# Mutating a minibinder against a LeuA allosteric domain protein

The target was the 2-isopropylmalate synthase LeuA allosteric (dimerisation) domain-containing protein from a Chloroflexota bacterium.

Target sequence: MYSSAVASFELLAGRSLDGYVAPLGLEYFLIVERRRPTEVDDETEMQAEAMVKVRVGETLSQTAADGNGPVSALDAAVRRALLESFPDLDRVHLVDYKVRIINPDGGADAAVRVLIESSDGVHLWRTVGASTDVVEASWLALQDAYEYWIMRWGGI

Starting binder: QELLVLKKSHYELDDGTLYINAVRVSEDDDGDVEIIVSFTIVDDDGDSEDYTLRIRFSKNGRMSVERL

Backbone model:
Amino acid sequence: MYSSAVASFELLAGRSLDGYVAPLGLEYFLIVERRRPTEVDDETEMQAEAMVKVRVGETLSQTAADGNGPVSALDAAVRRALLESFPDLDRVHLVDYKVRIINPDGGADAAVRVLIESSDGVHLWRTVGASTDVVEASWLALQDAYEYWIMRWGGI
Amino acid sequence: QELLVLKKSHYELDDGTLYINAVRVSEDDDGDVEIIVSFTIVDDDGDSEDYTLRIRFSKNGRMSVERL
């Protein structure tokens, strides 16, 4: 069984080849967050909706989903788009999610690095994304997580 | 076959840095492309470990990876 701590780097290397064809591409995403009180003791519930347009091979799919926050909504929407082409993707789960601030003394120029560790029940792999926007950094790590699984085990 | 030159000599990880030592690209008679890449990961504590990977792409678009 292979476990990869550097899956995003492996993808970077592959993408440098002239013949590399990415199995998925994000056209856009939109996220709307709202805060509303809940019925439980004045607790506030954060709720997000995501809409995505994703290319899978020659197919373009537009999907939407809700989540408890922007990353979970984004992930759910993207998964809906991918499951039509890759039904076995349902086995893929997030097993760790970490956010680290890069160069915190940079103020408005500070960035975040997101690490996602994923599993399909048999394999483990880690992907990373970086951006000044934590949602974008999370998307980059998620995109790598799904791309890596598809390229390695998803039956292309 | 010519070596593939990546744009960066290093790559940031969550708790360390990956330093690229060498990259070699070749294509076999069947059209499969192979990348042999050696690199060193130095974590935030300064500990290091060396890696060599064989990353292979079949002409059908499948990817495989083996640590050498």
């Amino acid at each position: 069984m292979y476990s990869s701590a550097v899956a995003s780097f492996e993808l970077l290397a592959g993408r440098s080849l002239d013949g590399y064809v990415a199995p998925l591409g994000l056209e856009y995403f939109l996220i709307v967050e709202r805060r509303r009180p809940t019925e439980v003791d004045d607790e506030t519930e954060m709720q997000a909706e995501a809409m995505v347009k994703v290319r899978v091979g020659e197919t373009l799919s537009q999907t939407a989903a809700d989540g408890n926050g922007p990353v979970s909504a984004l992930d759910a929407a993207v998964r809906r788009a991918l499951l039509e082409s890759f039904p076995d993707l349902d086995r893929v789960h997030l097993v760790d999610y970490k956010v680290r601030i890069i160069n915190p003394d940079g103020g408005a120029d500070a960035a975040v690095r997101v690490l996602i560790e994923s599993s399909d029940g048999v394999h483990l792999w880690r992907t990373v994304g970086a951006s000044t926007d934590v949602v974008e950094a999370s998307w980059l790590a998620l995109q790598d997580a799904y791309e890596y699984w598809i390229m390695r085990w998803g039956g292309i | 076959q010519e070596l593939l030159v990546l744009k960066k000599s290093h790559y940031e990880l969550d708790d360390g840095t990956l330093y690229i030592n060498a990259v070699r690209v070749s294509e076999d008679d069947d059209g499969d492309v192979e990348i042999i890449v050696s690199f060193t990961i130095v974590d935030d504590d300064g500990d290091s470990e060396d890696y060599t990977l064989r990353i292979r792409f079949s002409k059908n678009g499948r990817m495989s990876v083996e640590r050498l």

All structures and effects on binding were predicted by computation rather than measured.

## Round 1: isoleucine 20 to valine, valine 65 to leucine

The binder's Ile20 rested on target Phe9, and its Val65 on target Tyr2, Glu10 and Arg152. Against the starting baseline, the double mutant was predicted to bind far more weakly. It had no reliable docked position, so contacts could not explain the loss. Both strand positions may be sensitive to side-chain size.

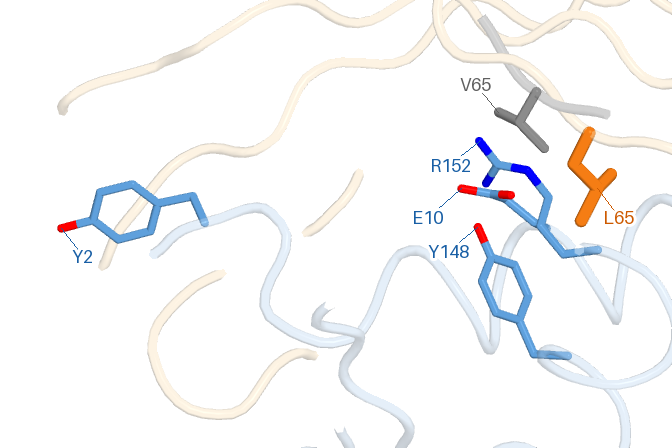
Valine 65 to leucine, with the old side chain gray, the new one orange, and target Tyr2, Glu10, Tyr148 and Arg152 blue. Throughout, dashed lines are the polar contacts of just the one model drawn; only those that persist from model to model count as bonds in the text.

## Round 2: leucine 13 to glutamate, methionine 63 to glutamine

Binder Leu13, in a loop, touched target Val6 and made a backbone hydrogen bond to target Arg113. Binder Met63 lay against target Glu10, Met151 and Arg152, pairing backbones with Met151. The mutations seemed to diminish predicted affinity. The complex could not be placed with confidence, possibly because polar groups had replaced two nonpolar contacts.

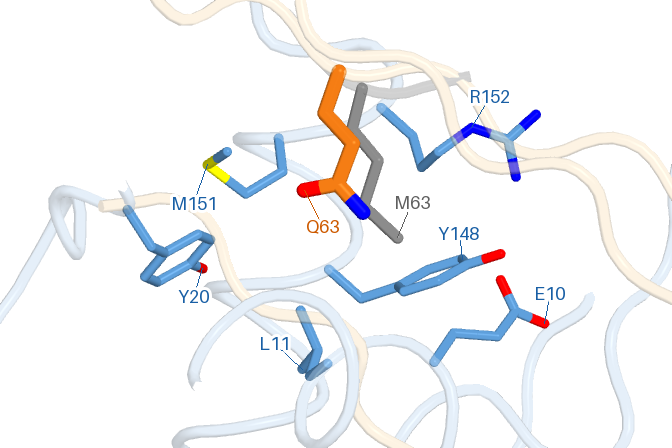
Methionine 63 to glutamine, overlaid on the earlier pose, near target Glu10, Tyr148, Met151 and Arg152.

## Round 3: leucine 13 to isoleucine, phenylalanine 39 to leucine

Binder Leu13 met target Val6 and Arg113, while binder Phe39 met target Phe9. When assessed, the mutant underperformed the baseline in the prediction. Ile13 kept the backbone bond but lost Val6, and Leu39 still reached Phe9. New salt bridges to target Arg113 and Lys98 apparently did not compensate for poorer nonpolar packing.

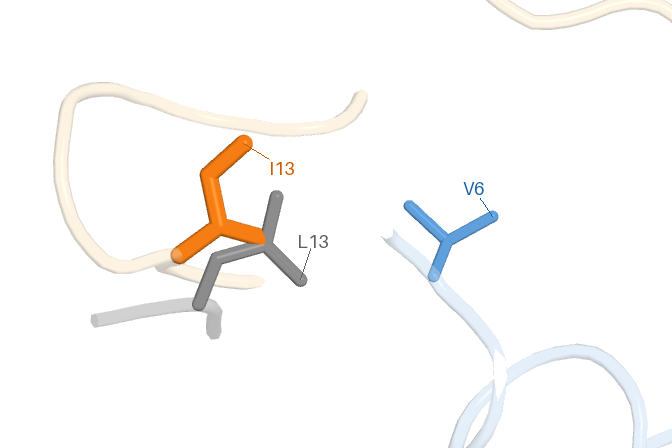
Leucine 13 to isoleucine, with target Val6.

## Round 4: aspartate 15 to glutamate, leucine 18 to tyrosine

The binder's loop residue Asp15 grazed target Arg100, and its strand residue Leu18 covered target Val6 and Phe9. Compared with the baseline, predicted binding was stronger, and both mutations were carried forward. Tyr18 kept the same partners, Glu15 brushed target Arg100 and Arg113, and binder Leu13 gained the Phe9 contact that binder Tyr11 lost. Either a longer acid near the arginines or the broader ring could have helped.

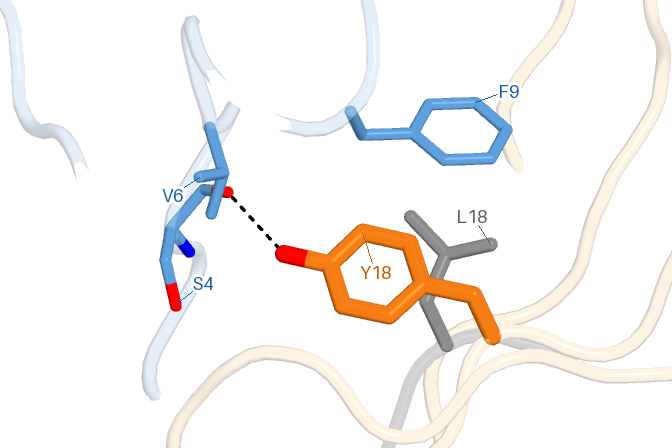
Leucine 18 to tyrosine, with target Ser4, Val6 and Phe9.

## Round 5: glutamate 12 to glutamine, aspartate 14 to tyrosine, phenylalanine 39 to tyrosine

In the binder, Glu12 had no lasting partner, Asp14 met target Val6 and Arg113, and Phe39 lay on target Phe9. The mutations seemed to leave predicted affinity about the same and were not kept. Tyr14 spread over target Arg100, Arg113, Val114, Leu115 and Val128, Tyr39 added target Ala5, and Gln12 skimmed target Ile102 and Arg113. Gains and losses may have cancelled.

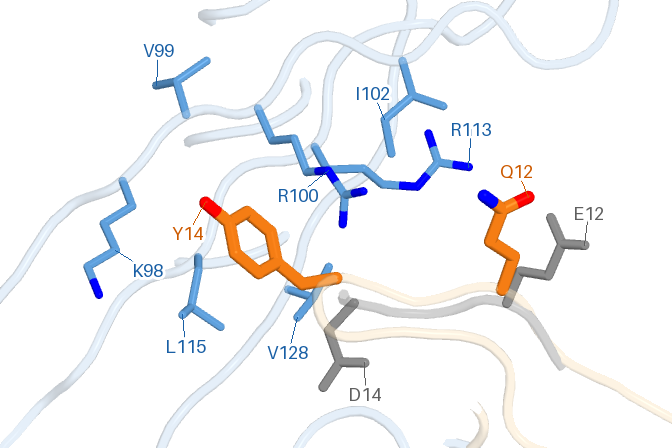
Aspartate 14 to tyrosine and glutamate 12 to glutamine, with target Arg100, Ile102, Arg113 and Leu115.

## Round 6: tyrosine 18 to leucine, valine 33 to aspartate

Binder Tyr18 contacted target Val6 and Phe9, and binder Val33 sat against target Leu17. On assessment, the mutant fell far below the baseline in predicted binding. Leu18 retained only Phe9, while Asp33 stayed against Leu17. The aspartate was the likelier cause, since a carboxylate pressed against a hydrocarbon loses water without gaining a polar partner.

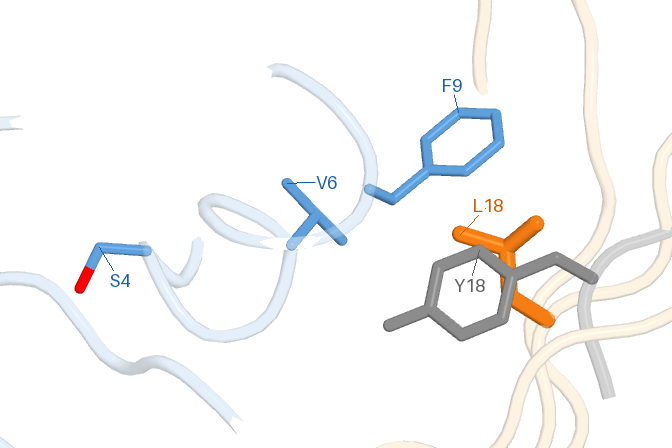
Tyrosine 18 to leucine, with target Ser4, Val6 and Phe9.

## Round 7: aspartate 14 to tyrosine, tyrosine 18 to leucine

Binder Asp14 touched target Val6 and bonded through its backbone to target Arg113; binder Tyr18 covered target Val6 and Phe9. Relative to the baseline, modelled binding was stronger, and this design became the new baseline.

Tyr14 lay across the target's strands at Lys98, Val99, Arg100, Arg113, Val114 and Leu115. It hydrogen-bonded to the Val99 backbone, and its own backbone bonded to Arg100. Leu18 kept Phe9, which binder Tyr11 also regained. The Tyr14 ring probably suited the long nonpolar stems of lysine and arginine, although it had brought no net gain with different companions in round 5. Leu18's presence here further implicated Asp33 in round 6.

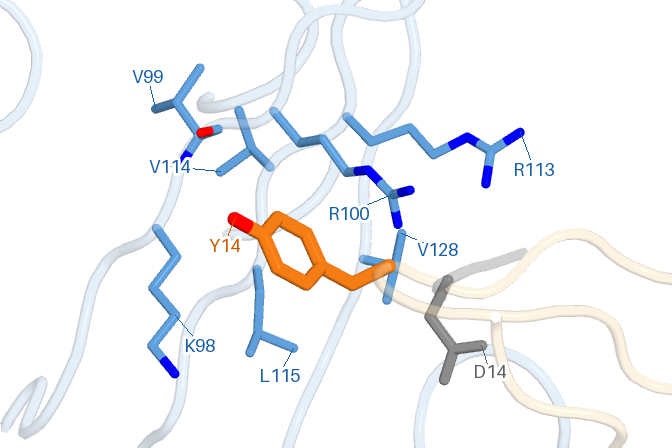
Aspartate 14 to tyrosine, with target Lys98, Val99, Arg100, Arg113, Val114 and Leu115.

## Round 8: isoleucine 20 to leucine, leucine 53 to glycine

Binder Ile20 pressed on target Phe9, and binder Leu53 on target Glu10. The pair appeared to lower computed affinity. Leu20 scarcely reached Phe9, and Gly53 made no steady contact. Both sites lost packing, and the flexible glycine may also have loosened its strand.

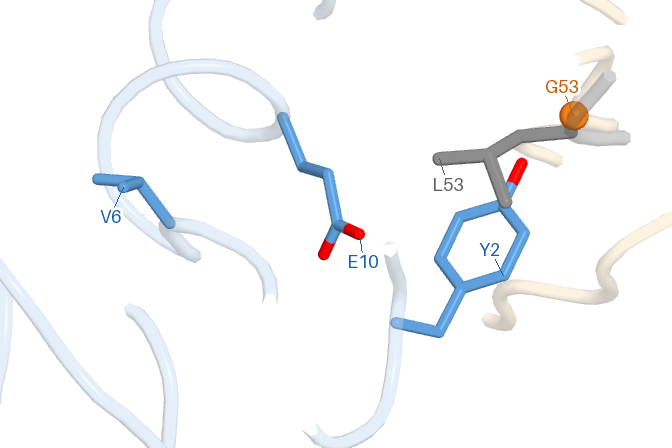
Leucine 53 to glycine, with target Tyr2, Val6 and Glu10.

## Round 9: phenylalanine 39 to tyrosine, aspartate 44 to glutamate, asparagine 60 to lysine

The binder's Phe39 touched target Phe9, its Asp44 formed a salt bridge with target Arg100, and its Asn60 had no regular partner. Once assessed, the mutant was predicted to outperform the baseline, and all three mutations were retained. Tyr39 and Glu44 preserved the existing interactions, while Lys60 just reached target Ile156. These similar contacts did not explain the gain.

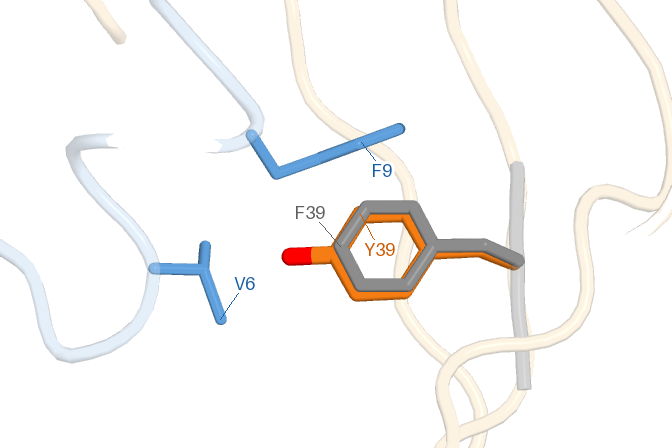
Phenylalanine 39 to tyrosine, with target Val6 and Phe9.

## Round 10: leucine 4 to phenylalanine, tyrosine 11 to serine

Binder Leu4 lightly touched target Ser16 and Leu17, whereas binder Tyr11 covered Ser8, Phe9 and Leu12 on the target's helix. Versus the baseline, expected binding was far weaker. No dependable binding arrangement emerged. Loss of the tyrosine ring was a plausible cause, though added bulk at position 4 could have contributed.

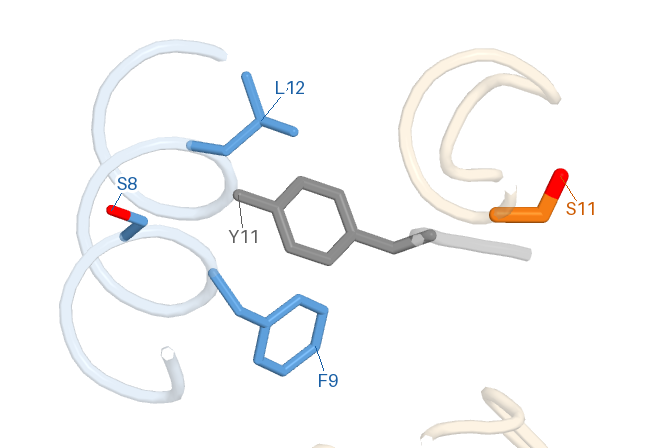
Tyrosine 11 to serine, with target Ser8, Phe9 and Leu12.

## Round 11: valine 5 to alanine, tyrosine 14 to asparagine

Binder Val5 met target Ser16, and binder Tyr14 spanned the target's strands around Arg100 and Arg113. The mutations seemed to diminish predicted affinity sharply. The binder's placement became uncertain. Asparagine probably could not replace the ring's broad packing, although the shortening of Val5 was not tested separately.

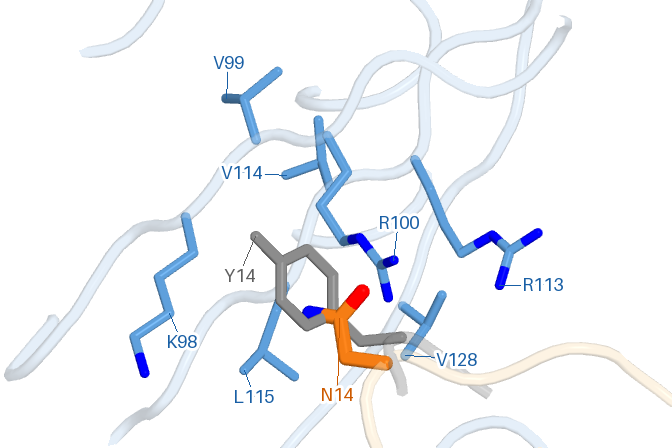
Tyrosine 14 to asparagine, overlaid on the earlier pose, near target Val99, Arg100, Arg113 and Leu115.

## Round 12: glutamate 15 to aspartate, leucine 53 to lysine

Binder Glu15 brushed target Arg100, and binder Leu53 leaned on target Glu10. In the computed assessment, the mutant underperformed the baseline. Asp15 still grazed Arg100 and Lys53 formed a salt bridge with Glu10, but binder Tyr14 lost its bond to target Val99. The ion pair may not have repaid the loss of leucine, or the shorter acid may have been costly.

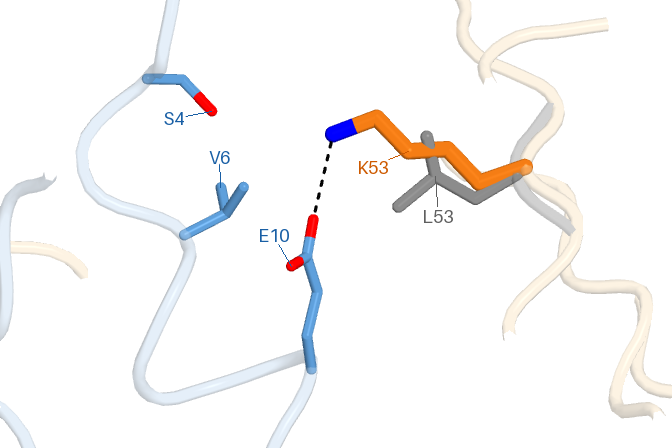
Leucine 53 to lysine, with target Ser4, Val6 and Glu10.

## Round 13: glutamate 12 to glutamine, glutamate 15 to aspartate

Binder Glu12 lay along target Arg113, while binder Glu15 only just met target Arg100. The changes appeared to reduce modelled affinity. Gln12 added a hydrogen bond to Arg113, and Asp15 skimmed target Tyr2 and Arg100, so the contacts offered little explanation. Removing one acid and shortening another may have weakened attraction to this basic patch.

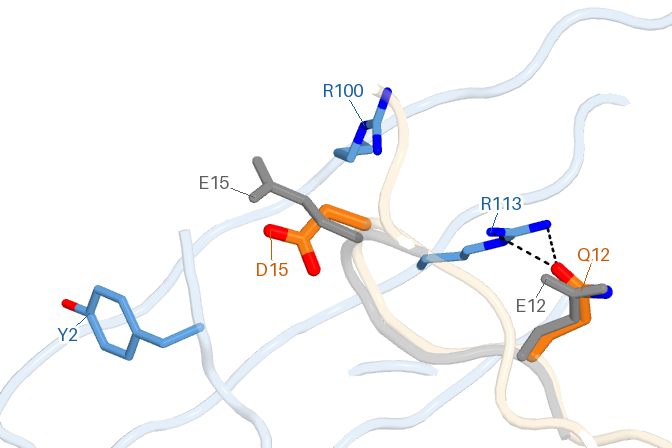
Glutamate 12 to glutamine and glutamate 15 to aspartate, with target Tyr2, Arg100 and Arg113.

## Round 14: leucine 13 to phenylalanine, phenylalanine 57 to arginine

Binder Leu13 made a backbone bond to target Arg113, and binder Phe57 nestled among target Gly14, Leu17, Tyr20 and Met151. When evaluated, the mutant trailed the baseline by a wide predicted margin. Phe13 kept the bond and gained target Phe9. Arg57 bonded to the backbones of target Leu17 and Asp18 but left Gly14 and Met151. A charged chain probably filled this largely nonpolar site poorly.

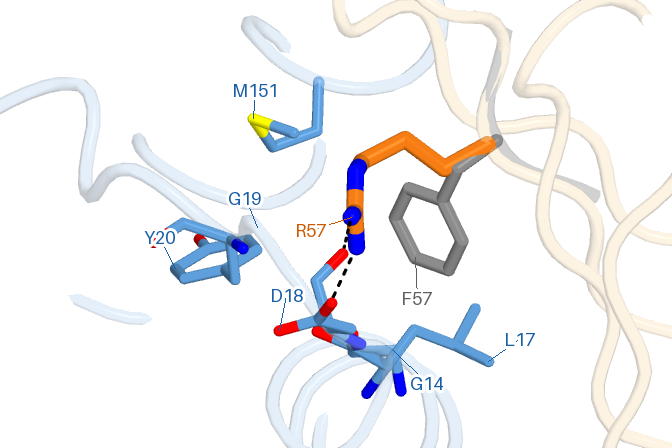
Phenylalanine 57 to arginine, with target Gly14, Leu17, Asp18, Tyr20 and Met151.

## Round 15: glutamate 15 to phenylalanine, phenylalanine 57 to leucine

Binder Glu15 lay at the edge of target Arg100, and binder Phe57 bridged target Gly14, Leu17, Tyr20 and Met151. Set against the baseline, predicted binding was far weaker. Phe15 met target Val6, while Leu57 touched target Leu17, Gly19 and Tyr20. Like arginine, leucine missed Gly14 and Met151, suggesting that the ring's shape mattered beyond its hydrophobicity. Losing the acid may have added to the cost.

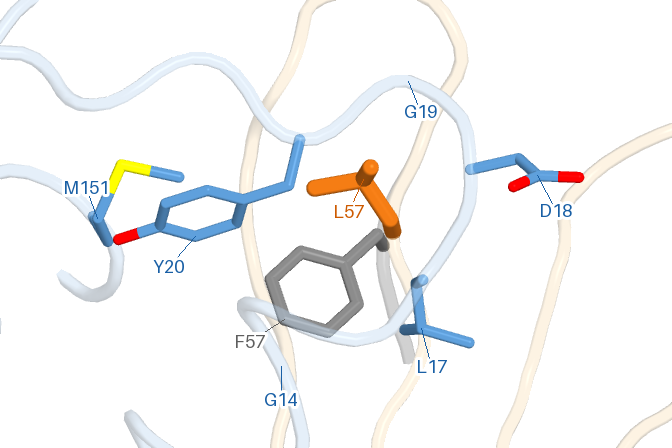
Phenylalanine 57 to leucine, with target Gly14, Leu17, Gly19, Tyr20 and Met151.

## Round 16: valine 33 to alanine, leucine 53 to phenylalanine

Binder Val33 contacted target Leu17, and binder Leu53 contacted target Glu10. The mutations seemed to cut computed affinity greatly. Ala33 hardly reached Leu17, and Phe53 found no stable partner. Alanine was probably too short, and the ring may have been unable to occupy leucine's place.

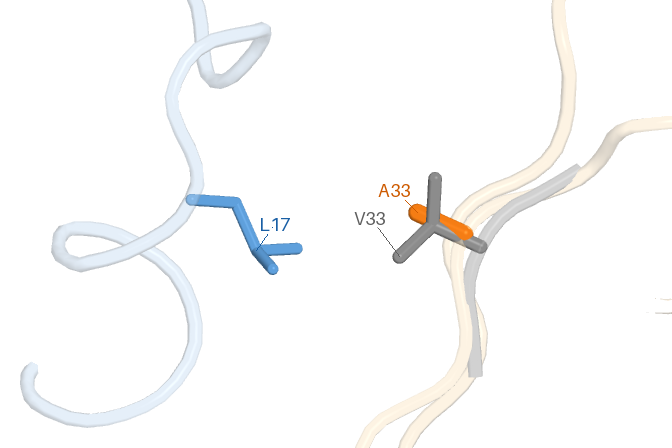
Valine 33 to alanine, with target Leu17.

## Round 17: tyrosine 51 to phenylalanine, leucine 53 to lysine, isoleucine 55 to leucine

On the binder's fourth strand, Tyr51 had no steady target contact, while Leu53 and Ile55 both met target Glu10. Assessed together, the mutations were predicted to underperform the baseline. Phe51 remained unengaged, Leu55 kept Glu10, and Lys53 again formed a salt bridge with it. As in round 12, lysine seemed a poor exchange for leucine, though neither round isolated it.

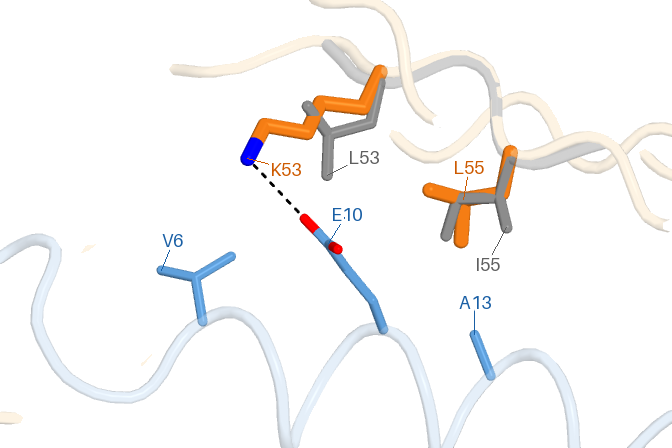
Isoleucine 55 to leucine and leucine 53 to lysine, with target Val6, Glu10 and Ala13.

## The resulting design

The best design came from round 9 and was predicted to bind far better than the start, with a confidently modelled interface. It carried aspartate 14 to tyrosine, aspartate 15 to glutamate, phenylalanine 39 to tyrosine, aspartate 44 to glutamate and asparagine 60 to lysine. Position 18 had returned to leucine.

Final sequence: QELLVLKKSHYELYEGTLYINAVRVSEDDDGDVEIIVSYTIVDEDGDSEDYTLRIRFSKKGRMSVERL

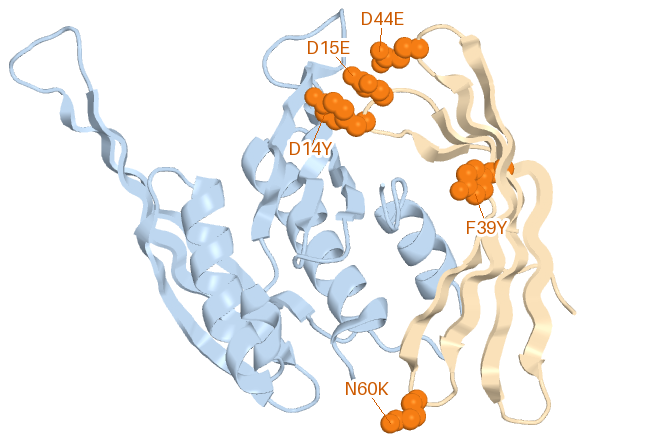
The whole final complex, with the target pale blue, the binder pale orange and side chains that differ from the start as orange spheres.

## What the predictions favored

Because mutations always came in groups, preferences at single positions remained inferences. The predictions favored a closely fitted, largely nonpolar binder sheet against the target's helix. Binder Tyr11, Leu18, Ile20, Val37 and an aromatic residue at 39 surrounded target Phe9, while binder Val33 and Ile35 covered target Leu17. Binder Phe57 reached target Gly14 and Met151, and binder Met63 added packing and a backbone bond at Met151. Even beside target Glu10, the favored binder residues were aliphatic: Leu53, Ile55 and Val65.

At the target's basic strands around Arg100 and Arg113, the predictions favored tyrosine at binder position 14, with leucine at 13 and glutamates at 12, 15 and 44.

They disfavored designs that gave up the rings at binder positions 11, 14 or 57, made position 33 charged or smaller, made 63 polar, or put glycine, lysine or phenylalanine at 53. A new salt bridge or hydrogen bond did not by itself signal stronger predicted binding, particularly where well-fitted packing had been lost.